The binder covers a mostly helical surface of a response regulator receiver domain from Edaphobacter. Nonpolar side chains sit near the middle of this surface, with polar and charged groups, many of them acidic, around them. The binder is a helical minibinder of 88 residues. All structures and binding effects described here come from computational prediction, and none has been measured at the bench.

Target sequence: MKTTVLLADDHPSLLEAATAILNPHFDIVGTATDGAMLVSEALRLRPDVIVTDITMPVLNGIEAVSQLRDSNFSATFVFLTVHANEEFLKACLAEGALGYVLKSHMKTHLVAAIQSALKGESYVSPSVV

Starting binder sequence: SSEELMEWGERKSNEAMDKIEKKIRELKGIDPDNPEAKEYFKNLKRRAGANLRYYFAQHVKEIKKMSEKEQKKAVLKFIKKAILEVLA

Modelled complex:
């Protein structure tokens, strides 16, 4: 059985692009368009992996992941983001994320990042500083 | 440094949350040793910290150009916003 993935991003075109990249490798069980929807769908679907943006309406992705940790939630977290600055990386790592992938590297790195994260190994896109 | 500023900010956030927790426990008559209440407030403090880090990251370039006094003022403003959001 394929690993299950929940995707969160407030841009439909990003969700479509990420779905196309991930579908050959993973079972995309749902999508969310804001952080509150991410939390409710994650608790309902119990995916193996959550791939989320940082900046989203209603609830940002970092706060959403923090709330999920409160619920004894054991999913693997991977951030997919435009933010290359080190402080966003530090914030995501503090919440236990194992992947930090820049959207500009999504096509070449997202699958590998999820696969590494599932092994308990972190992945950070090369140009984050 | 930005690391020292964030460590200071996290301490201030935790201190503010501890005062809020104490006030809520007193108003509601909650036993200090109640394990469900302990877990609830522990999680609120962690979530407030997560939001503080989010706001700091959003403004880090601007903050680095500020004096130490202005940096602390900005971080205190982020703490207030972060706490209000987890309590909302």
């Amino acid at each position: 059985m394929k690993t299950t993935v929940l995707l969160a991003d407030d841009h439909p075109s990003l969700l479509e692009a990420a779905t196309a990249i991930l579908n050959p490798h993973f079972d995309i069980v749902g999508t969310a368009t804001d952080g509150a929807m991410l939390v409710s769908e994650a608790l309902r679907l119990r995916p193996d992996v959550i791939v989320t943006d940082i900046t989203m309406p209603v609830l940002n992705g970092i706060e959403a992941v923090s709330q999920l940790r409160d619920s004894n939630f054991s999913a693997t977290f991977v951030f997919l983001t435009v933010h290359a600055n080190e402080e966003f990386l530090k914030a995501c790592l503090a919440e236990g994320a194992l992947g930090y992938v820049l959207k500009s590297h999504m096509k070449t790195h997202l699958v590998a990042a999820i696969q590494s994260a599932l092994k308990g190994e972190s992945y950070v896109s090369p140009s984050v500083v | 440094s930005s690391e020292e500023l964030m460590e200071w900010g996290e301490r201030k956030s935790n201190e503010a949350m501890d005062k809020i927790e104490k006030k809520i426990r007193e108003l509601k008559g909650i036993d200090p040793d109640n394990p469900e209440a302990k877990e609830y407030f522990k999680n609120l403090k962690r979530r407030a910290g997560a939001n503080l880090r989010y706001y700091f990251a959003q403004h880090v370039k601007e903050i680095k150009k500020m004096s130490e006094k202005e940096q602390k003022k900005a971080v205190l403003k982020f703490i207030k916003k972060a706490i209000l959001e987890v309590l909302a």

The binder presents its second helix to the target. At one end of the interface, binder Arg46 and Arg47 form salt bridges, the former with target Asp70 and Glu95 and the latter with target Glu63. In the middle, binder Tyr54 lies against target Ile54, Asn60 and Phe88. Farther along, binder residues from Phe56 to Val60 cover target Glu87 and Phe88. Every mutation is made in the binder, and each variant is compared with the parent sequence, meaning the best design up to that point.

The mutation A88R is predicted to improve binding. It replaces the binder's C-terminal alanine, in a loop, and neither residue makes a lasting contact with the target. Added positive charge might suit an acidic surface from a distance, but the contacts themselves offer no explanation. Arg88 becomes part of the parent sequence.

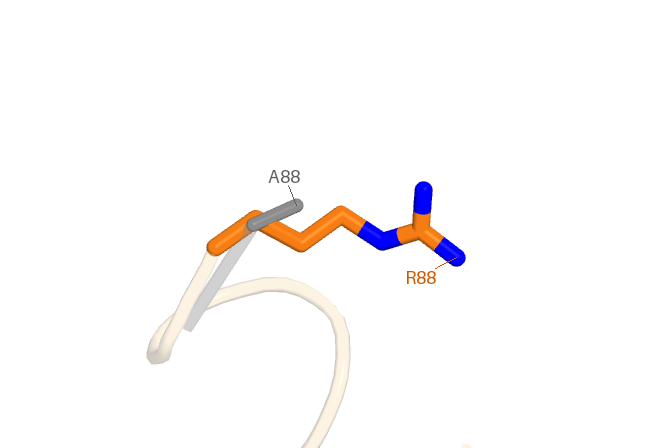
The A88R site, with no target residue near enough to draw; close-ups show the old side chain in gray, the new one in orange and target residues in blue. Dashes in these pictures mark polar contacts in a single prediction; the text goes by what most predictions agree on, which may be fewer bonds.

With E3Q and Y54V together, predicted binding is much weaker, and the model finds no reliable arrangement of the complex. Binder Glu3, in the first helix, only grazes target Lys90 in the parent, whereas Tyr54 spans target Ile54, Asn60 and Phe88. Valine is hydrophobic but much shorter, and probably cannot fill the space the ring leaves. That is the likelier cause, although the lost charge at position 3 may contribute. Neither mutation is kept.

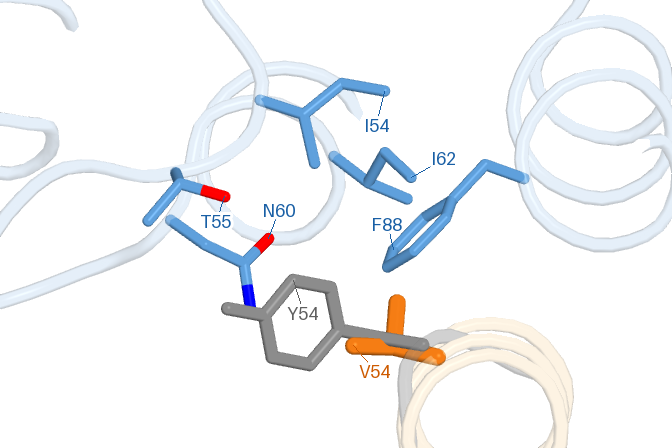
Y54V beside target Ile54, Thr55, Asn60, Ile62 and Phe88.

A variant combining N43R, R46N, R47Y and Y54Q is expected to reduce affinity greatly, and it cannot be placed on the target with confidence. In the parent, binder Asn43 rests against target Asp70, Arg46 hydrogen-bonds to target Ser66, and both arginines pair with target carboxylates. Asparagine and tyrosine cannot form those salt bridges, and the new arginine at position 43 does not appear to compensate. The aromatic ring at position 54 disappears too, so the damage cannot be assigned to any one mutation. The parent sequence stands.

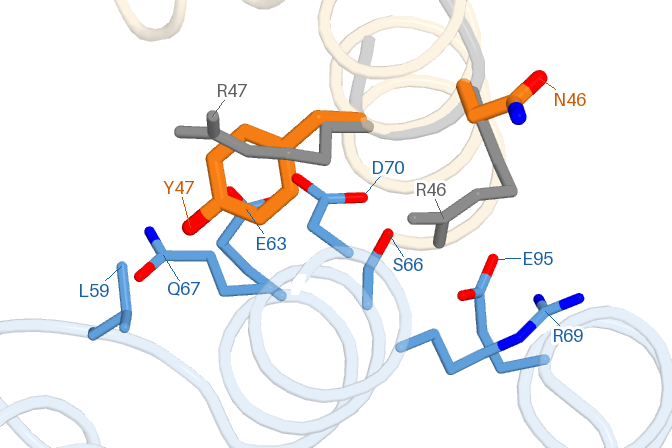
R47Y and R46N superimposed on the parent pose, near target Glu63, Ser66, Gln67, Arg69, Asp70 and Glu95.

Predicted affinity is far lower for the combination A50G, Y54D, V60I and E85V, which yields no dependable binding mode. In the parent, binder Ala50 touches target Glu95, Val60 touches target Glu87, and Glu85 in the third helix has no persistent partner. Aspartate at position 54 would put a negative charge against nonpolar target residues, while glycine at position 50 removes a methyl group and tends to destabilize a helix. Either could account for the result, and the whole set is discarded.

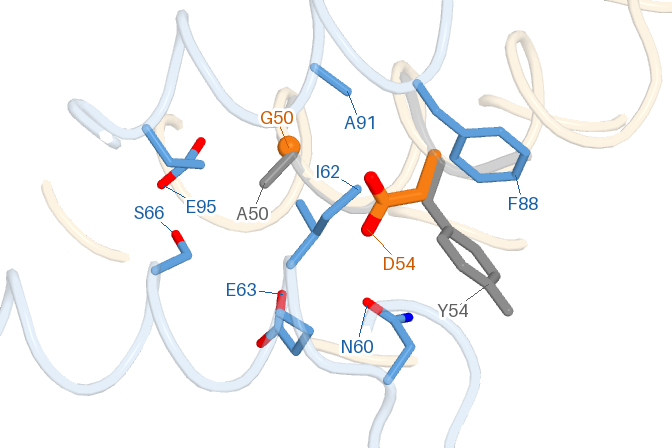
Y54D and A50G superimposed on the parent pose, among target Asn60, Ile62, Glu63, Ser66, Phe88, Ala91 and Glu95.

The set E3D, E39Q, N43G and Y54F is expected to enhance affinity. Binder Phe54 keeps the tyrosine's contacts with target Ile54, Asn60 and Phe88, which suggests that the ring matters and the hydroxyl is dispensable. Binder Asp3 forms a salt bridge with target Lys90, which glutamate only brushed, although it also lies near the like charge of target Glu87. Binder Gly43 retains just a faint contact with target Asp70, and position 39 stays clear of the target. Binder Arg46, meanwhile, settles against target Ser66. The new salt bridge and the less polar ring are both plausible contributors, but their effects are not separated. All four mutations are carried forward.

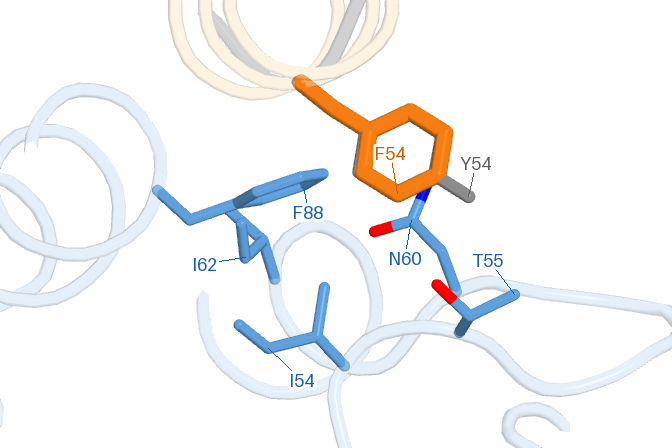
Y54F with target Ile54, Thr55, Asn60, Ile62 and Phe88.

On its own, A57V is predicted to impair binding severely. Binder Ala57 sits against target Glu87 and Phe88, and with valine in its place the model no longer settles on a credible complex. A methyl group seems to be all that fits here. Valine branches right next to the backbone and probably holds the helix away from the target. Alanine is retained.

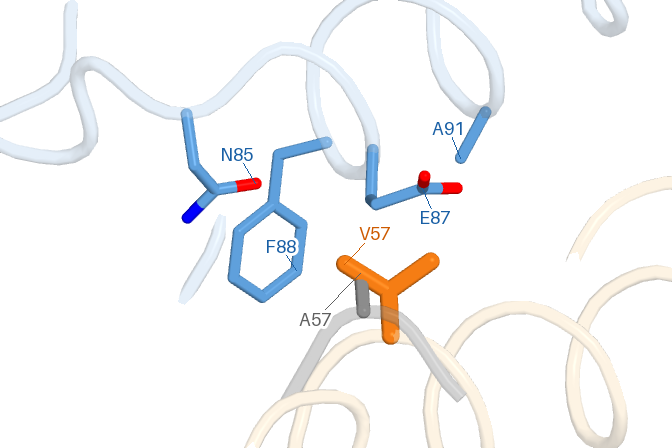
A57V facing target Asn85, Glu87, Phe88 and Ala91.

When S2T, R47Q, F54V and A57W are introduced together, predicted binding is much weaker, with no trustworthy pose. In the parent, binder Ser2 hydrogen-bonds to target Glu87, and Arg47 forms its salt bridge with target Glu63. Threonine keeps a hydroxyl, but glutamine gives up the charge. The other mutations shrink the central side chain and put a large indole where even valine seems not to fit. Bulk added at position 57 apparently does not replace bulk removed at position 54, and the variant is dropped.

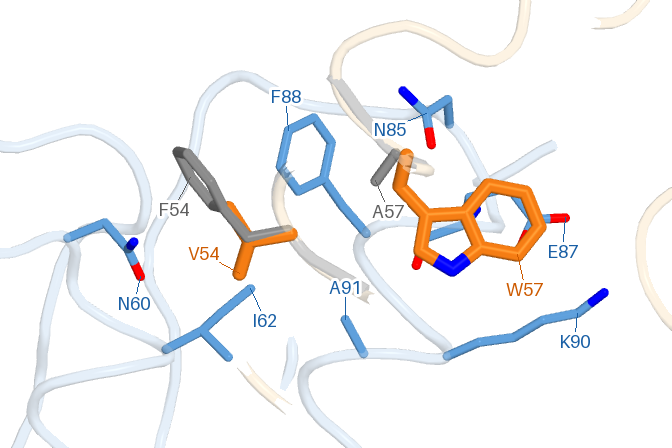
F54V and A57W superimposed on the parent pose, with target Asn60, Ile62, Asn85, Glu87, Phe88, Lys90 and Ala91.

The mutation R25Y leaves predicted affinity essentially unchanged. This position in the binder's first helix makes no sustained contact with the target as either arginine or tyrosine. Elsewhere, binder Arg47 loses touch with target Asp70, and Ala50 with target Glu95, at no evident cost. The parent sequence keeps Arg25.

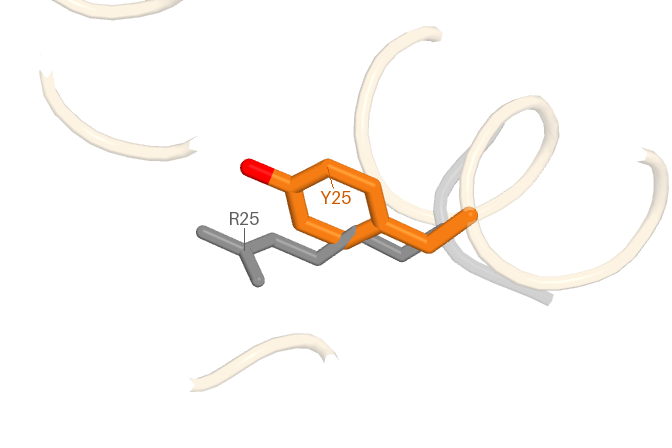
The R25Y site, with no target residue within drawing range.

Pairing N51Y with F54Y is expected to reduce affinity sharply, and the binder's position becomes uncertain. Binder Asn51 lies against target Glu63 and hydrogen-bonds to it, in a space that may be too tight for an aromatic ring. F54Y restores a residue that earlier designs accommodated with the same target neighbors, so suspicion falls mainly on N51Y, though it is not tested alone. Both mutations are set aside.

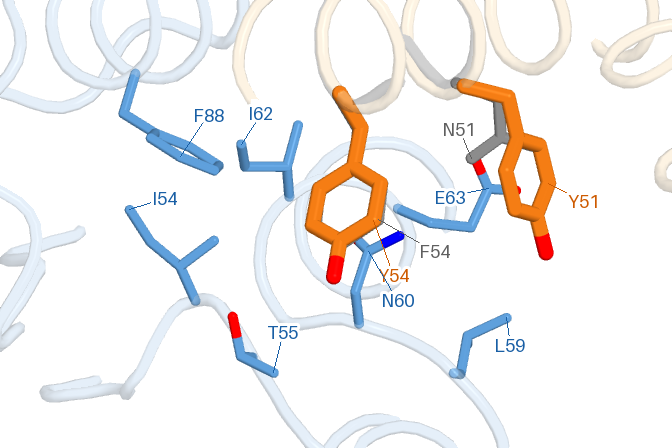
F54Y and N51Y near target Ile54, Thr55, Leu59, Asn60, Ile62, Glu63 and Phe88.

For K73E with E85D, predicted affinity is higher. Both positions lie in the binder's third helix, and neither engages the target steadily before or after mutation. One change reverses a charge and the other shortens an acidic side chain. They may act through the binder's own fold, but the interface contacts do not account for the gain. Both join the parent sequence.

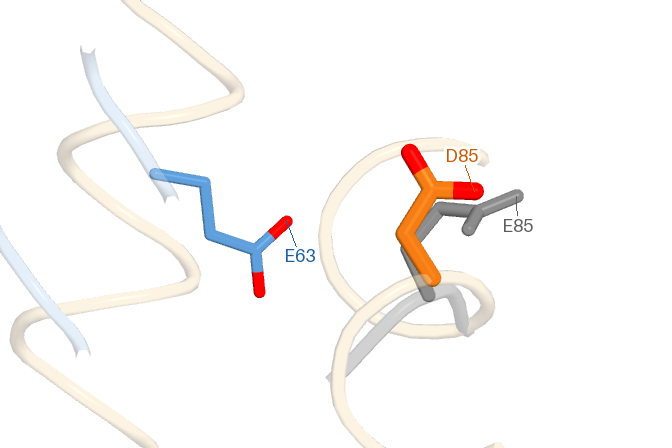
E85D, with target Glu63 drawn nearby.

The combination D3R, A50N, F54Y and F56D is predicted to impair binding greatly, and no convincing complex emerges. Arginine at position 3 would face target Lys90 with a like charge where aspartate makes a salt bridge. Aspartate at position 56 replaces a ring lying against target Glu87, bringing two carboxylates together. Asparagine adds polar bulk where binder Ala50 meets target Glu95, and the hydroxyl returns at position 54. Charge repulsion is a reasonable but unproven explanation. None of these mutations is adopted.

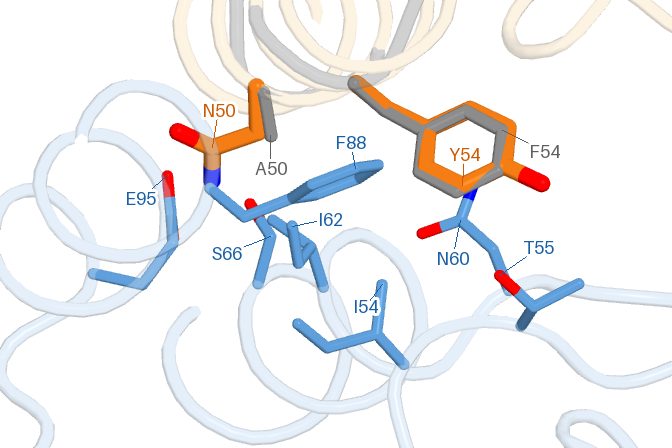
F54Y and A50N superimposed on the parent pose, beside target Ile54, Thr55, Asn60, Ile62, Ser66, Phe88 and Glu95.

With A57L alone, predicted binding is far weaker. The close fit of binder Ala57 against target Glu87 and Phe88 gives way to a complex that the model cannot define reliably. Leucine is comfortable in helices and branches farther from the backbone than valine, so the similar outcome of the two points to size as the shared problem. Ala57 stays.

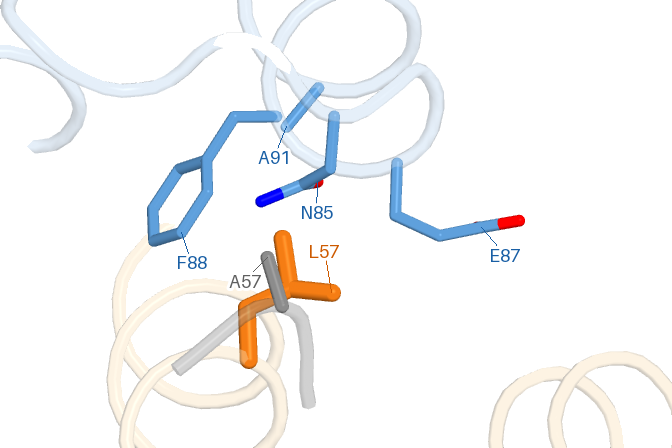
A57L next to target Asn85, Glu87, Phe88 and Ala91.

A variant carrying A50I, R53H, F54S and A57F is expected to reduce affinity drastically, again without a well-defined pose. It enlarges both interface alanines, shortens the binder arginine that lies across target Ala91, and exchanges the central ring for a small polar group. The helix would then protrude where the parent is flat and recede where the parent reaches toward the target. The result agrees with the single mutations at position 57, but the contributions cannot be separated. The parent sequence is unchanged.

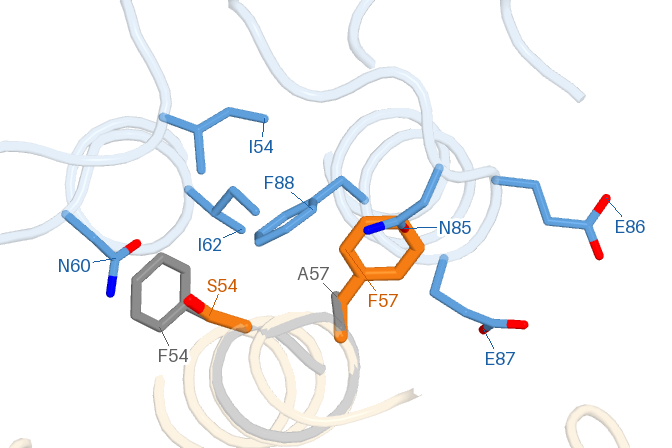
A57F and F54S superimposed on the parent pose, with target Ile54, Asn60, Ile62, Asn85, Glu86, Glu87 and Phe88.

Predicted affinity is much lower with R47N and A50T. Here the complex is still modelled, and it contains new interactions. Binder Asn47 hydrogen-bonds to target Ser66 and Asp70, while Thr50 lies against target Ile62, Ser66 and Glu95 and hydrogen-bonds to the latter two. However, the salt bridge from position 47 to target Glu63 is gone, as is a hydrogen bond from binder Asn51 to target Asn60. The charge pair may be worth more than its neutral replacements, or threonine may displace the helix. New hydrogen bonds do not guarantee stronger predicted binding, and the variant is not kept.

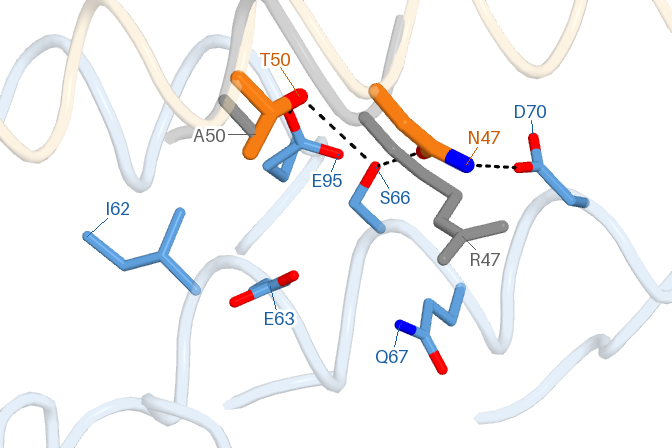
A50T and R47N among target Ile62, Glu63, Ser66, Gln67, Asp70 and Glu95.

V60I makes no appreciable difference to predicted binding. Binder Ile60 rests on target Glu87 just as valine does, and its extra carbon finds no new partner, as might be expected at the rim of an interface. This mutation was therefore probably not the main problem in the earlier variant that included it. Val60 remains.

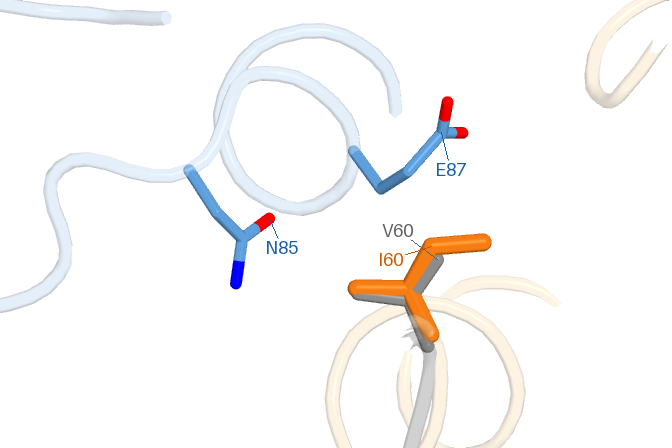
V60I alongside target Asn85 and Glu87.

With Q58M, predicted affinity stays about the same. Glutamine and methionine at this binder position both lie against target Phe88. They have similar reach, which suggests that the contact depends more on the length of the side chain than on its polar tip. The parent sequence retains Gln58.

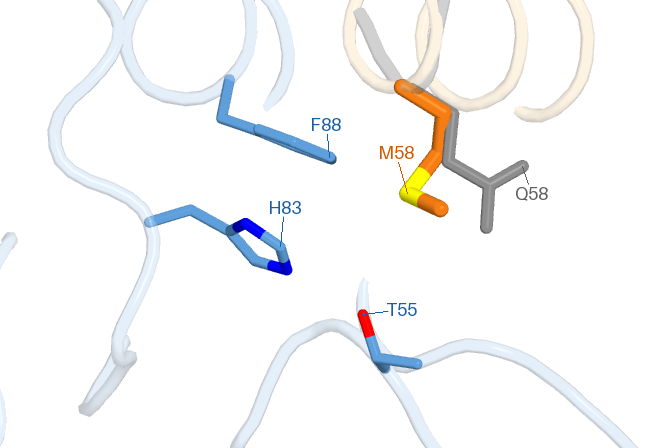
Q58M near target Thr55, His83 and Phe88.

The best design overall carries E3D, E39Q, N43G, Y54F, K73E, E85D and A88R. Its interface is modelled with confidence, and its predicted binding is much stronger than that of the starting binder.

Final binder sequence: SSDELMEWGERKSNEAMDKIEKKIRELKGIDPDNPEAKQYFKGLKRRAGANLRFYFAQHVKEIKKMSEKEQKEAVLKFIKKAILDVLR

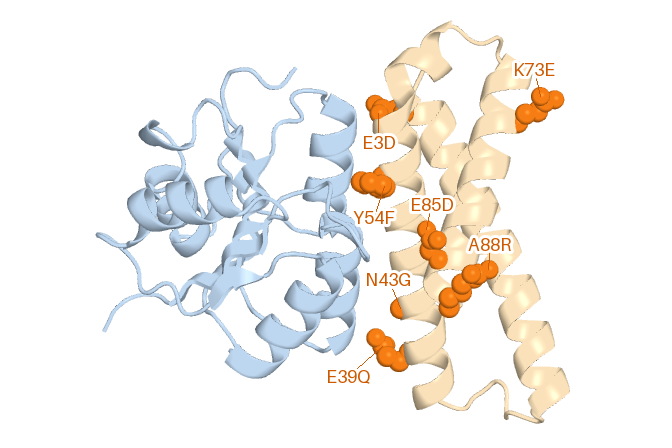
The final complex, with the target in pale blue, the binder in pale orange and side chains that differ from the start as orange spheres.

For this target, the predictions favor a helix with an aromatic ring at binder position 54, covering target Ile54, Asn60 and Phe88, and an alanine at position 57, close against target Glu87 and Phe88. The best design uses phenylalanine as the ring, although tyrosine also fits. Every variant with a nonaromatic residue at 54 fares much worse, always in the company of other mutations. The evidence at 57 is more direct, since valine or leucine alone is enough to undo the modelled complex.

Around this center, the predictions favor keeping binder Arg46 and Arg47 opposite target Asp70, Glu95 and Glu63, a small residue at position 50, and Asn51 to hydrogen-bond with target Asn60 and Glu63. Binder Ser2 and Asp3 provide partners for target Glu87 and Lys90, while positions 58 and 60 tolerate side chains of similar size. The changes to avoid, as far as these predictions can separate them, are added bulk at 50, 51 and 57, loss of the ring at 54 or the interface arginines, and new charges facing like charges on the target.